# Substitutions in a minibinder against a Halorhabdus hydrogenase maturation protease

The target was a hydrogenase maturation protease from Halorhabdus.

Target sequence: MTLFDEDESDVAVVGVGNAIMGDDGVGGRVIRALQDRADELTDGVRLSDAGTTGMLALEAMSDCERAIVVDAISADGEPGSIYRYEFTDGSFDGQAPPISMHDVSFCEGLSAGRNAYELPAEILVIGVEPARIELSVELSETVAERVPEIVDLILRELDREPVDESVVRA

Starting minibinder: SSREFIEFLKERLDKDPEAVIDYIAKRLGFDDEEREIVESIIRNSSRGRGSSADFIFLAAENGFSGRLTILRR

The predicted pose of the binder on its target:
């Protein structure tokens, strides 16, 4: 069987960030490392370097069942820290919790927002705390040392089953 | 549109950051520690409106629940 998924991908792996701003380029670097090891990827995986906007990353993951996003994330942690953000589609009625009682205009604006993308049922973000964000095509030593670790983490995630097959099939 | 929603949240964030962060954390089901990290992410990306905050806002709009873990310090 070819590695090509003929009409759909199960998982999108998306790198985001600016390749000429030091550690902000880590997402793209991870994508390139995965491309160099494409024979290790399971069927149904799409790799994308979405550049500098998260909206392009959301577009790149549409029509997939899962997404893994790699991004430099400043969360006031130690440089090289690795964060895992898991977002799982759940059912709820769309009502805001008590905040809506204090700011009707704010809640109305949120309710009027539209979903322009069909999001995957599971979105996993792998974030790396940058050591250096500056004009450079090079990653810092600290973040560069994390790239193989992040690649291995992603490969392990790709071997996992979806969170809930009934939700994924919906 | 999702772009309109993100711009609305960003405009509101400039005026009342605590309300936006509280709303997002409650929508995603974050506990106090997760909220603190998300607050740092949102405040650090307000300039230029980085991609990490956009994901968080859209997940909240789309009914996702979330979990945040530090895998390595």
């Amino acid at each position: 069987m070819t590695l090509f998924d003929e009409d759909e991908s199960d998982v999108a792996v998306v790198g985001v960030g600016n390749a000429i701003m030091g550690d902000d380029g880590v997402g793209g670097r991870v994508i390139r490392a995965l491309q160099d090891r494409a024979d290790e990827l399971t069927d149904g995986v799409r790799l994308s370097d979405a550049g500098t906007t998260g909206m392009l990353a959301l577009e790149a993951m549409s029509d997939c069942e899962r997404a893994i996003v790699v991004d430099a994330i400043s969360a006031d942690g130690e440089p090289g820290s690795i964060y895992r953000y898991e977002f799982t589609d759940g059912s709820f009625d769309g009502q805001a919790p008590p905040i809506s009682m204090h700011d009707v205009s704010f809640c109305e604006g949120l309710s009027a927002g539209r979903n322009a993308y069909e999001l995957p049922a599971e979105i996993l973000v792998i974030g790396v705390e940058p050591a250096r964000i500056e004009l450079s095509v090079e990653l810092s030593e600290t973040v560069a040392e994390r790239v193989p670790e992040i690649v291995d983490l992603i490969l392990r995630e790709l071997d996992r089953e979806p969170v809930d097959e009934s939700v994924v099939r919906a | 549109s999702s772009r309109e929603f993100i711009e609305f949240l960003k405009e509101r964030l400039d005026k009342d950051p605590e309300a936006v962060i509280d709303y997002i954390a409650k929508r995603l089901g974050f506990d106090d520690e997760e909220r603190e990290i998300v607050e740092s992410i949102i405040r650090n990306s307000s300039r230029g409106r980085g991609s990490s905050a956009d994901f968080i806002f859209l997940a909240a709009e789309n009914g996702f629940s979330g979990r945040l873990t530090i895998l390595r310090r």

All structures and binding effects here were computed, not measured, and remain predictions however plausible they seem.

## F64D and R72L

The starting design was the first reference, the best design so far. Its loop residue F64 packed against target F87, T88, D89, L119 and I123, while its strand residue R72 formed a salt bridge with target E149.

Predicted binding was reduced, and no reliable pose emerged. Placing a charge in a largely hydrophobic site and removing a salt bridge could each have contributed.

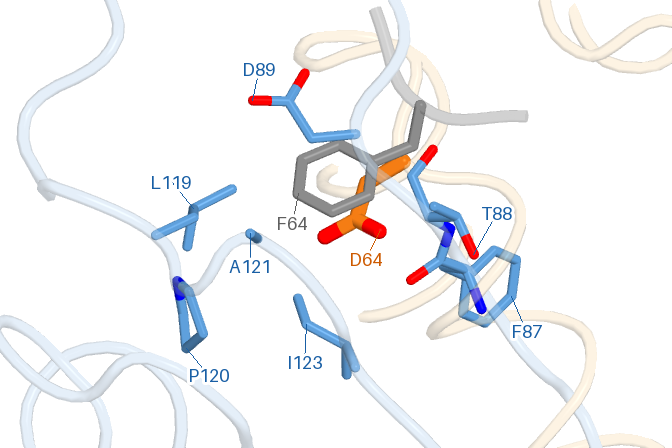
F64D overlaid on the reference pose near target F87, L119 and I123, with the old side chain gray, the new one orange and target residues blue. The close-ups each come from a single predicted structure, whose polar contacts are dashed; only those that persist from model to model count as bonds in the text.

## F8H and S65I

In the binder's first helix, F8 touched target F106, G109 and L110. On the strand, S65 made a backbone hydrogen bond with target T88.

Predicted binding was essentially unchanged, so the reference stayed. H8 had no lasting contact, suggesting that the phenylalanine's packing was dispensable. I65 kept the backbone bond.

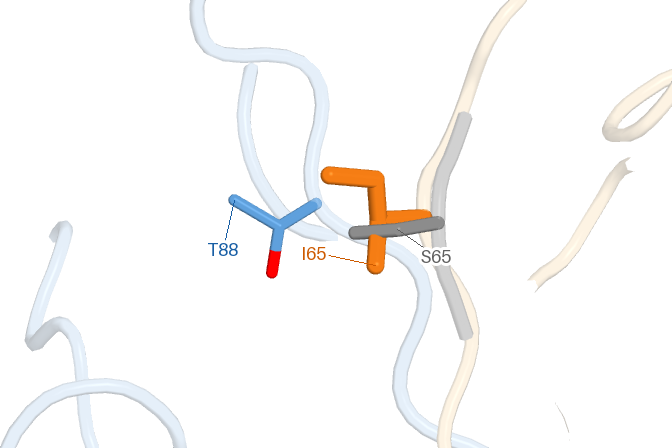
S65I beside target T88, with the old binder overlaid on the new pose.

## R12Y, Y23V, I41V and L58I

All four positions were helical. Binder R12 formed a salt bridge with target D103, and Y23 touched target I99, F106 and L110. Binder I41 packed against target I73, A75 and Y85, and L58 against the target's own L58.

The set made little difference to predicted binding and was not kept. Y12 hydrogen-bonded to D103, V23 and I58 retained their partners, and V41 lost Y85. Largely preserved packing may explain the tolerance.

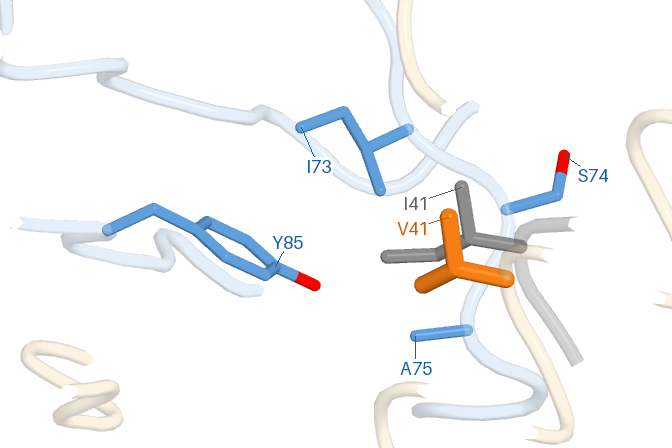
I41V near target I73, A75 and Y85.

## G50N, E61Y, N62R and F64Y

Binder loop residue G50 had no stable contact. In the fourth helix, E61 hydrogen-bonded to the backbone of target R114, and N62 touched target L119. F64 occupied the site around target F87.

Predicted binding improved, making this variant the reference. N50 reached target I73 and S74, hydrogen-bonding to the latter's backbone. Y61 bonded to the target backbone at L110 and S111, and R62 at R114 and Y117. Y64 preserved the ring's packing and added a bond to the backbone of target P120. These polar contacts probably helped, though no single substitution could be credited.

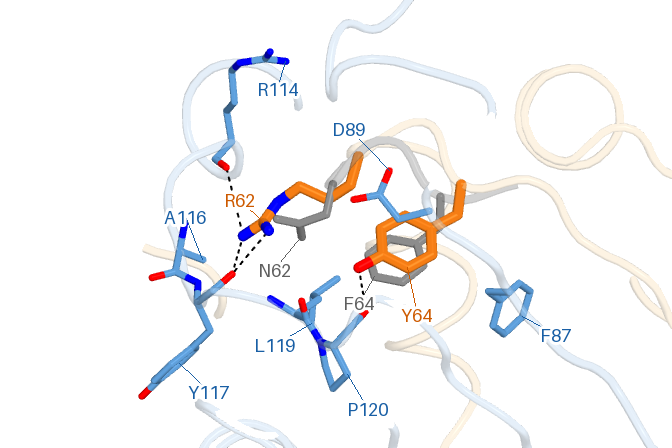
F64Y and N62R near target F87, R114, Y117, L119 and P120.

## R27M and Y61Q

R27, in the binder's second helix, only grazed target F92 and A96. Y61 lay against target L110, S111, G113 and R114.

With predicted binding about level, the reference stood. M27 packed against target P97 and P98, while Q61 bonded to the backbone of G113 but lost L110 and S111. Tyrosine therefore seemed replaceable, unless the two changes offset each other.

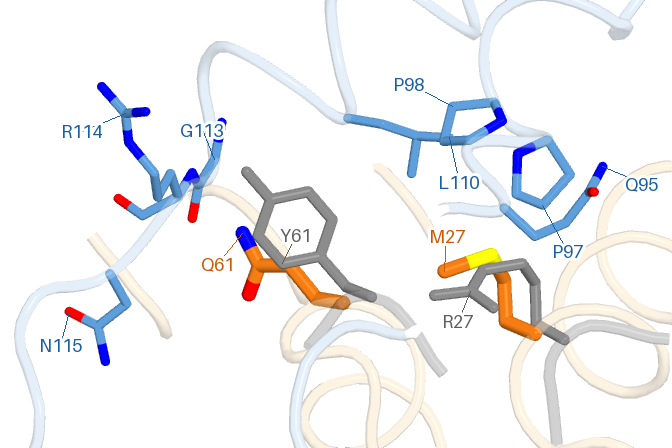
Y61Q and R27M near target P97, P98, G113 and R114.

## T69E and I70V

On the binder strand, T69 paired with the backbone of target R84, and I70 packed against target Y83.

This pair was predicted to strengthen binding and was carried forward. Both contacts persisted, while a few elsewhere disappeared. Glutamate might complement the positive charge of R84, but no salt bridge appeared, and the contacts left the gain unexplained.

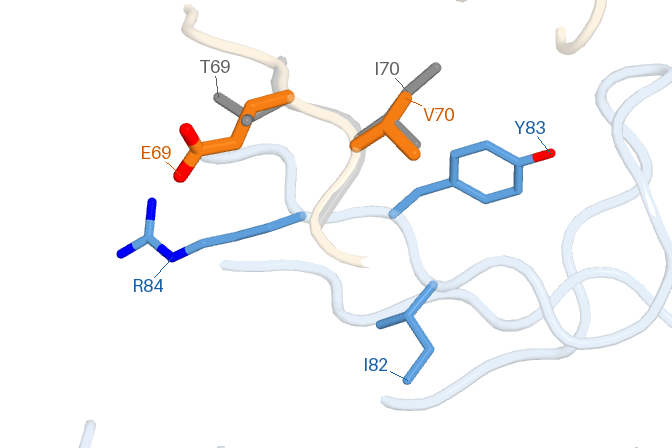
T69E and I70V beside target I82, Y83 and R84.

## F8Y and F55L

Binder F8 by now had no persistent contact. F55, in the fourth helix, packed against target A57, L58 and M61.

Predicted binding improved, and the variant became the reference. Y8 touched target F106, while L55 packed against target M61 and V69. Leucine may have fitted this aliphatic patch better, or the restored aromatic contact may have helped.

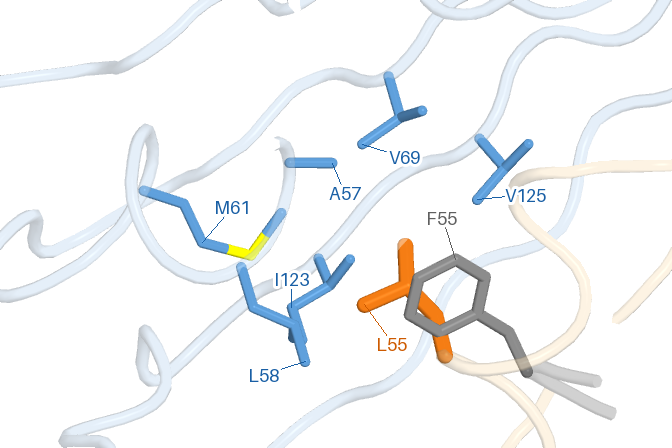
F55L among target A57, L58, M61 and V69.

## Y23H and R67H

Binder Y23 made only marginal contact with target I99. On the strand, R67 paired with the backbone of target E86.

Predicted binding fell sharply, with no dependable pose, and the pair was discarded. Histidine might have disturbed the binder's helix packing or its strand pairing, but the cause was unresolved.

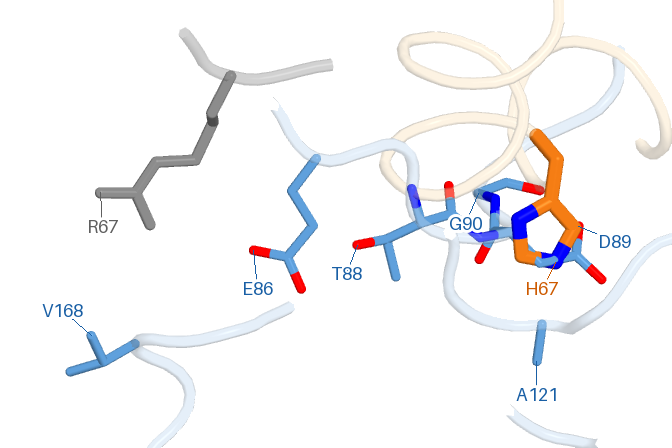
R67H overlaid on the reference pose near target E86 and T88.

## R3F and R72H

R3, in the binder's first helix, brushed target M55. R72 paired with the backbone of target I82 and bridged to E149, despite lying near the positively charged target R146.

The substitutions were predicted to weaken binding and were dropped. F3 found no regular partner. H72 kept the pairing and bonded to target S81, but lost R146 and E149. The missing salt bridge was a plausible cause, consistent with the earlier variant containing R72L.

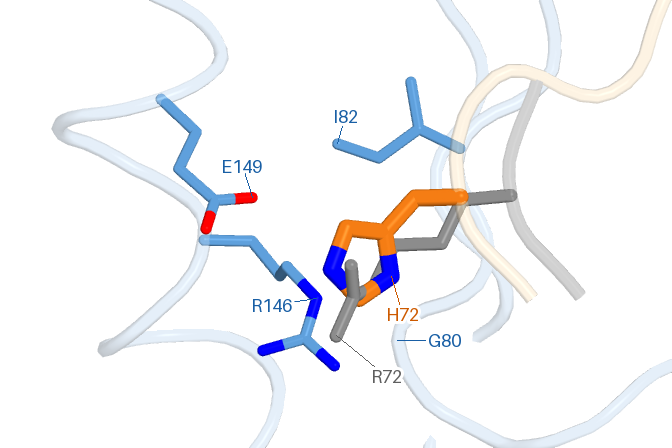
R72H near target I82, R146 and E149.

## Y23R and R67W

Binder Y23 again started in light contact with target I99, and R67 in backbone pairing with target E86.

Predicted binding was greatly reduced, no pose could be trusted, and the reference remained. Since valine had been tolerated at 23, that position might need hydrophobic character. Alternatively, the strand might favor arginine at 67; the two positions were never separated in these variants.

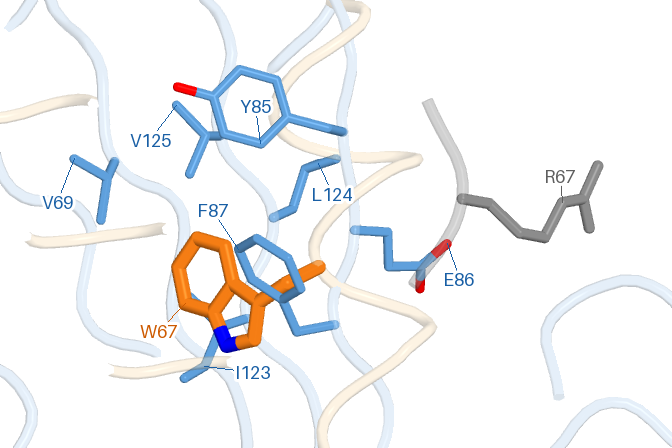
R67W overlaid on the reference pose near target Y85, E86 and F87.

## F5K and R12T

In the binder's first helix, F5 barely reached target L110, and R12 barely reached target F106.

No appreciable change in predicted binding followed, and neither substitution was kept. K5 packed against L110 and T12 against F106. This helix apparently accepted quite different side chains.

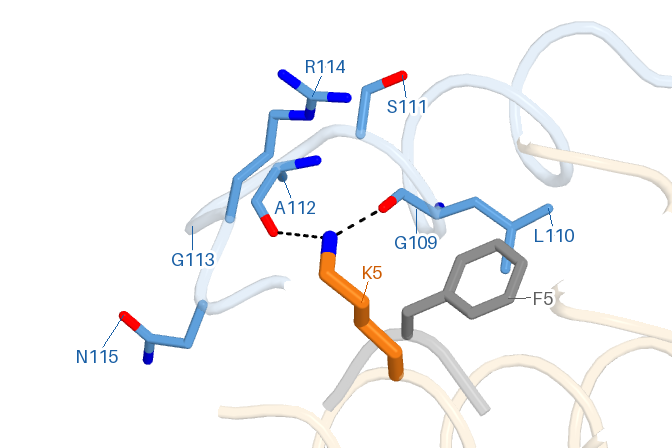
F5K near target L110 and G113.

## R3N and D54F

Binder R3 skimmed target M55, while D54, in the fourth helix, had no steady partner.

Improved predicted binding made this the new reference. N3 had no stable contact, but F54 packed against target G54 and L58, and binder R49 gained a hydrogen bond to target S74. Glycine leaves room for a ring to approach a helix closely, so F54 was the likelier contributor, though it was not tested alone.

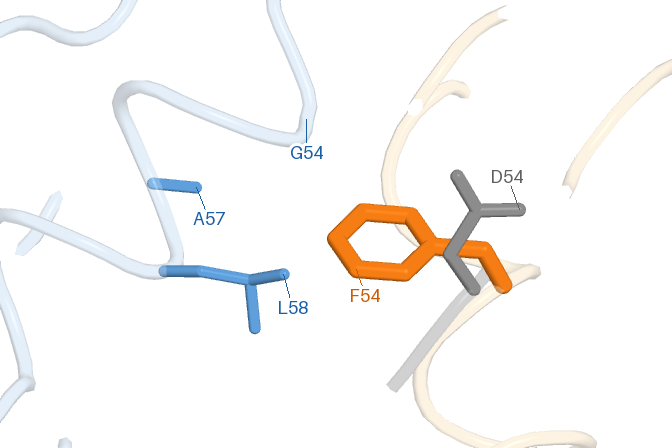
D54F against target G54, A57 and L58.

## L71Q and R73K

Binder strand residue L71 paired with the backbone of target I82 and packed against I82, R84 and L153. The binder's terminal R73 lightly touched target E78 and S81.

A large reduction in predicted binding left the reference in place. Q71 kept the backbone bond and R84 contact but lost packing on I82 and L153, while K73 only grazed target E149. Losing the hydrophobic anchor probably mattered more than the conservative terminal change.

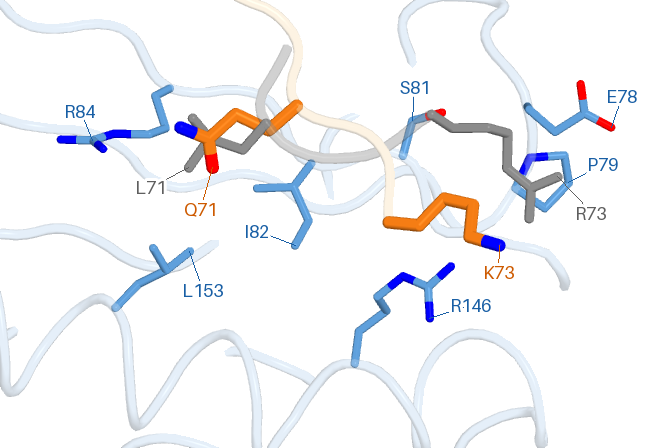
L71Q and R73K near target I82, R84 and L153.

## S65D and E69D

Binder S65 and E69 made backbone hydrogen bonds with target T88 and R84, respectively.

This variant was predicted to weaken binding greatly, gave no credible pose and was set aside. Aspartate is a poor strand former, and D65 might also have been repelled by nearby target D89.

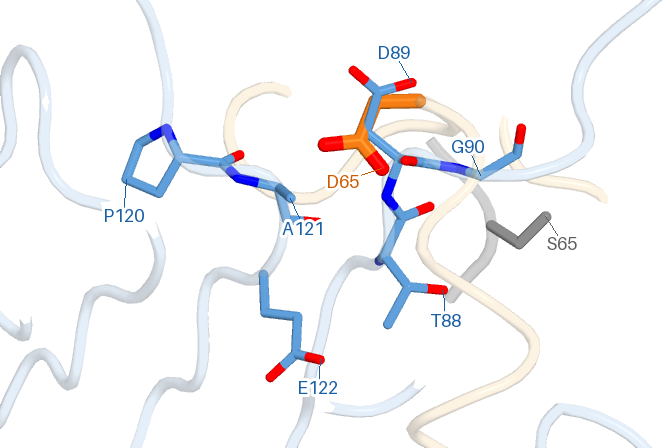
S65D overlaid on the reference pose near target T88 and D89.

## I37Y and R62I

I37, in the binder's third helix, packed against target Y83. Binder R62 rested on target L119.

Predicted binding dropped steeply and the pose was uncertain, so the reference was retained. Tyrosine might have crowded Y83, or the beta-branched isoleucine might have suited the fourth helix poorly.

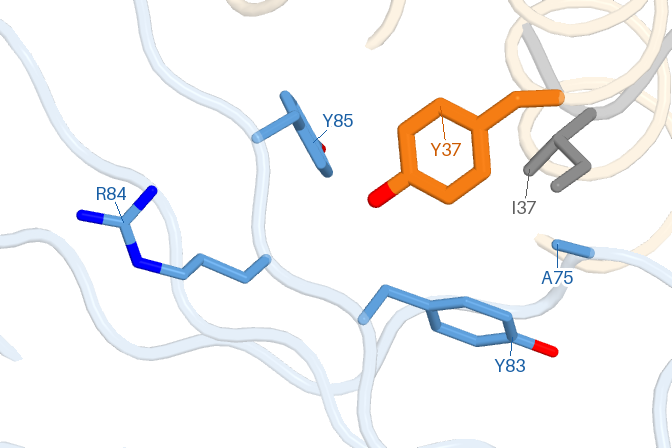
I37Y overlaid on the reference pose near target Y83 and Y85.

## I37L and S65I

These substitutions altered binder I37, against target Y83, and S65, paired with target T88.

Predicted binding was much reduced, and the variant was rejected. Both contacts survived and I65 added target G90, but binder R49 lost target S74 and I133, and binder Y23 lost target I99. S65I had been tolerated earlier, which pointed toward a shape requirement at 37, although the reference had since changed.

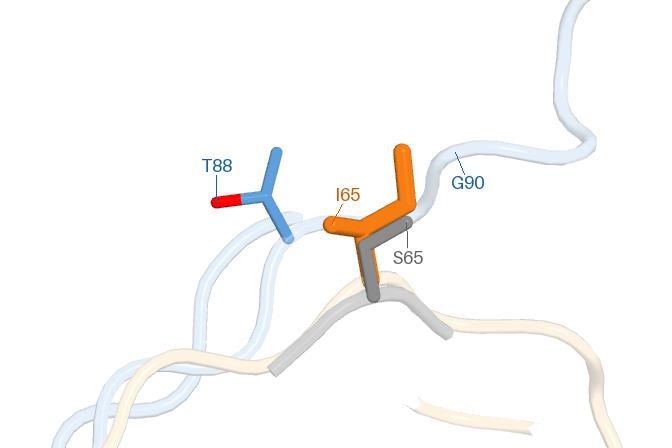
S65I beside target T88 and G90.

## R27I and S65M

Binder R27 had faint contacts with target F92, A96 and P97, while S65 paired with target T88.

The pair was predicted to weaken binding markedly and was not adopted. I27 had no stable contact, and M65 kept the pairing while touching target S91. The pose shifted, and binder S40 and R49 lost hydrogen bonds to target A75 and S74. That rearrangement may have outweighed the added packing.

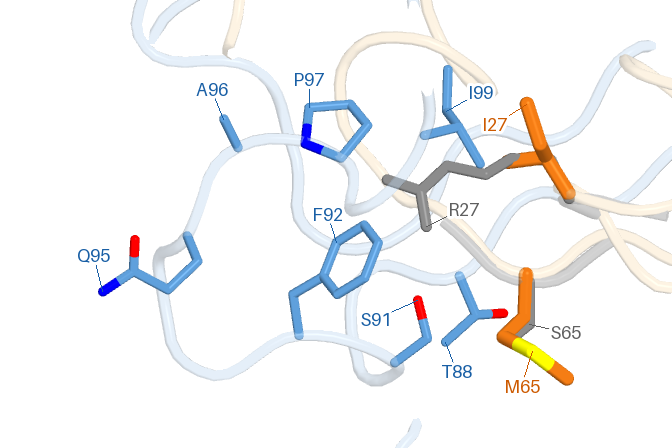
S65M and R27I near target T88, S91, F92 and P97.

## The final design

The best design was the reference established by R3N and D54F. It also carried F8Y, G50N, F55L, E61Y, N62R, F64Y, T69E and I70V. Its predicted binding was greatly improved over the start, with a confidently modelled interface.

Final sequence: SSNEFIEYLKERLDKDPEAVIDYIAKRLGFDDEEREIVESIIRNSSRGRNSSAFLIFLAAYRGYSGRLEVLRR

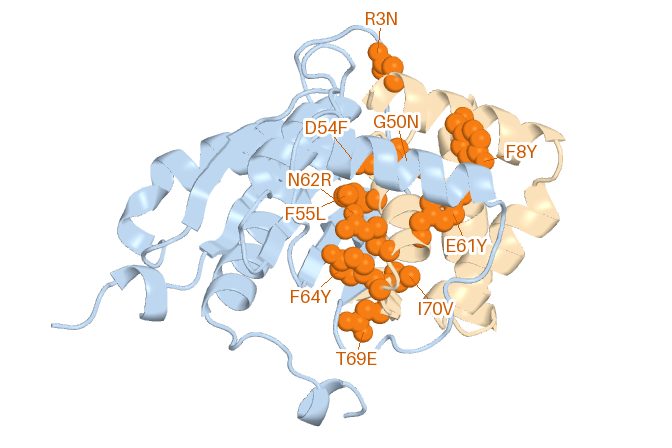
The final complex, with the target pale blue, the binder pale orange and side chains differing from the start as orange spheres.

## What the target wants from a binder

The predictions favored a binder strand, residues 65 to 72, paired with the target backbone from I82 to T88. Its preferred anchors were an aromatic residue at 64 against target F87, L119 and I123, leucine at 71 against target I82 and L153, and arginine at 72 beside target E149.

On the binder's helices, they favored isoleucine at 37 against target Y83, phenylalanine at 54 over target G54 and L58, and leucine at 55 near target V69. Polar binder residues S40, N44, R49, N50, S51 and S52 supplied hydrogen bonds to the target segment from D71 to D76. The first helix was comparatively permissive.

The predictions disfavored polar replacements at binder 64 or 71, aspartates in the strand, loss of arginine at 72, and replacement of I37. Changing Y23 and R67 together also fared poorly. Because every variant combined substitutions, these single-position preferences remained inferences.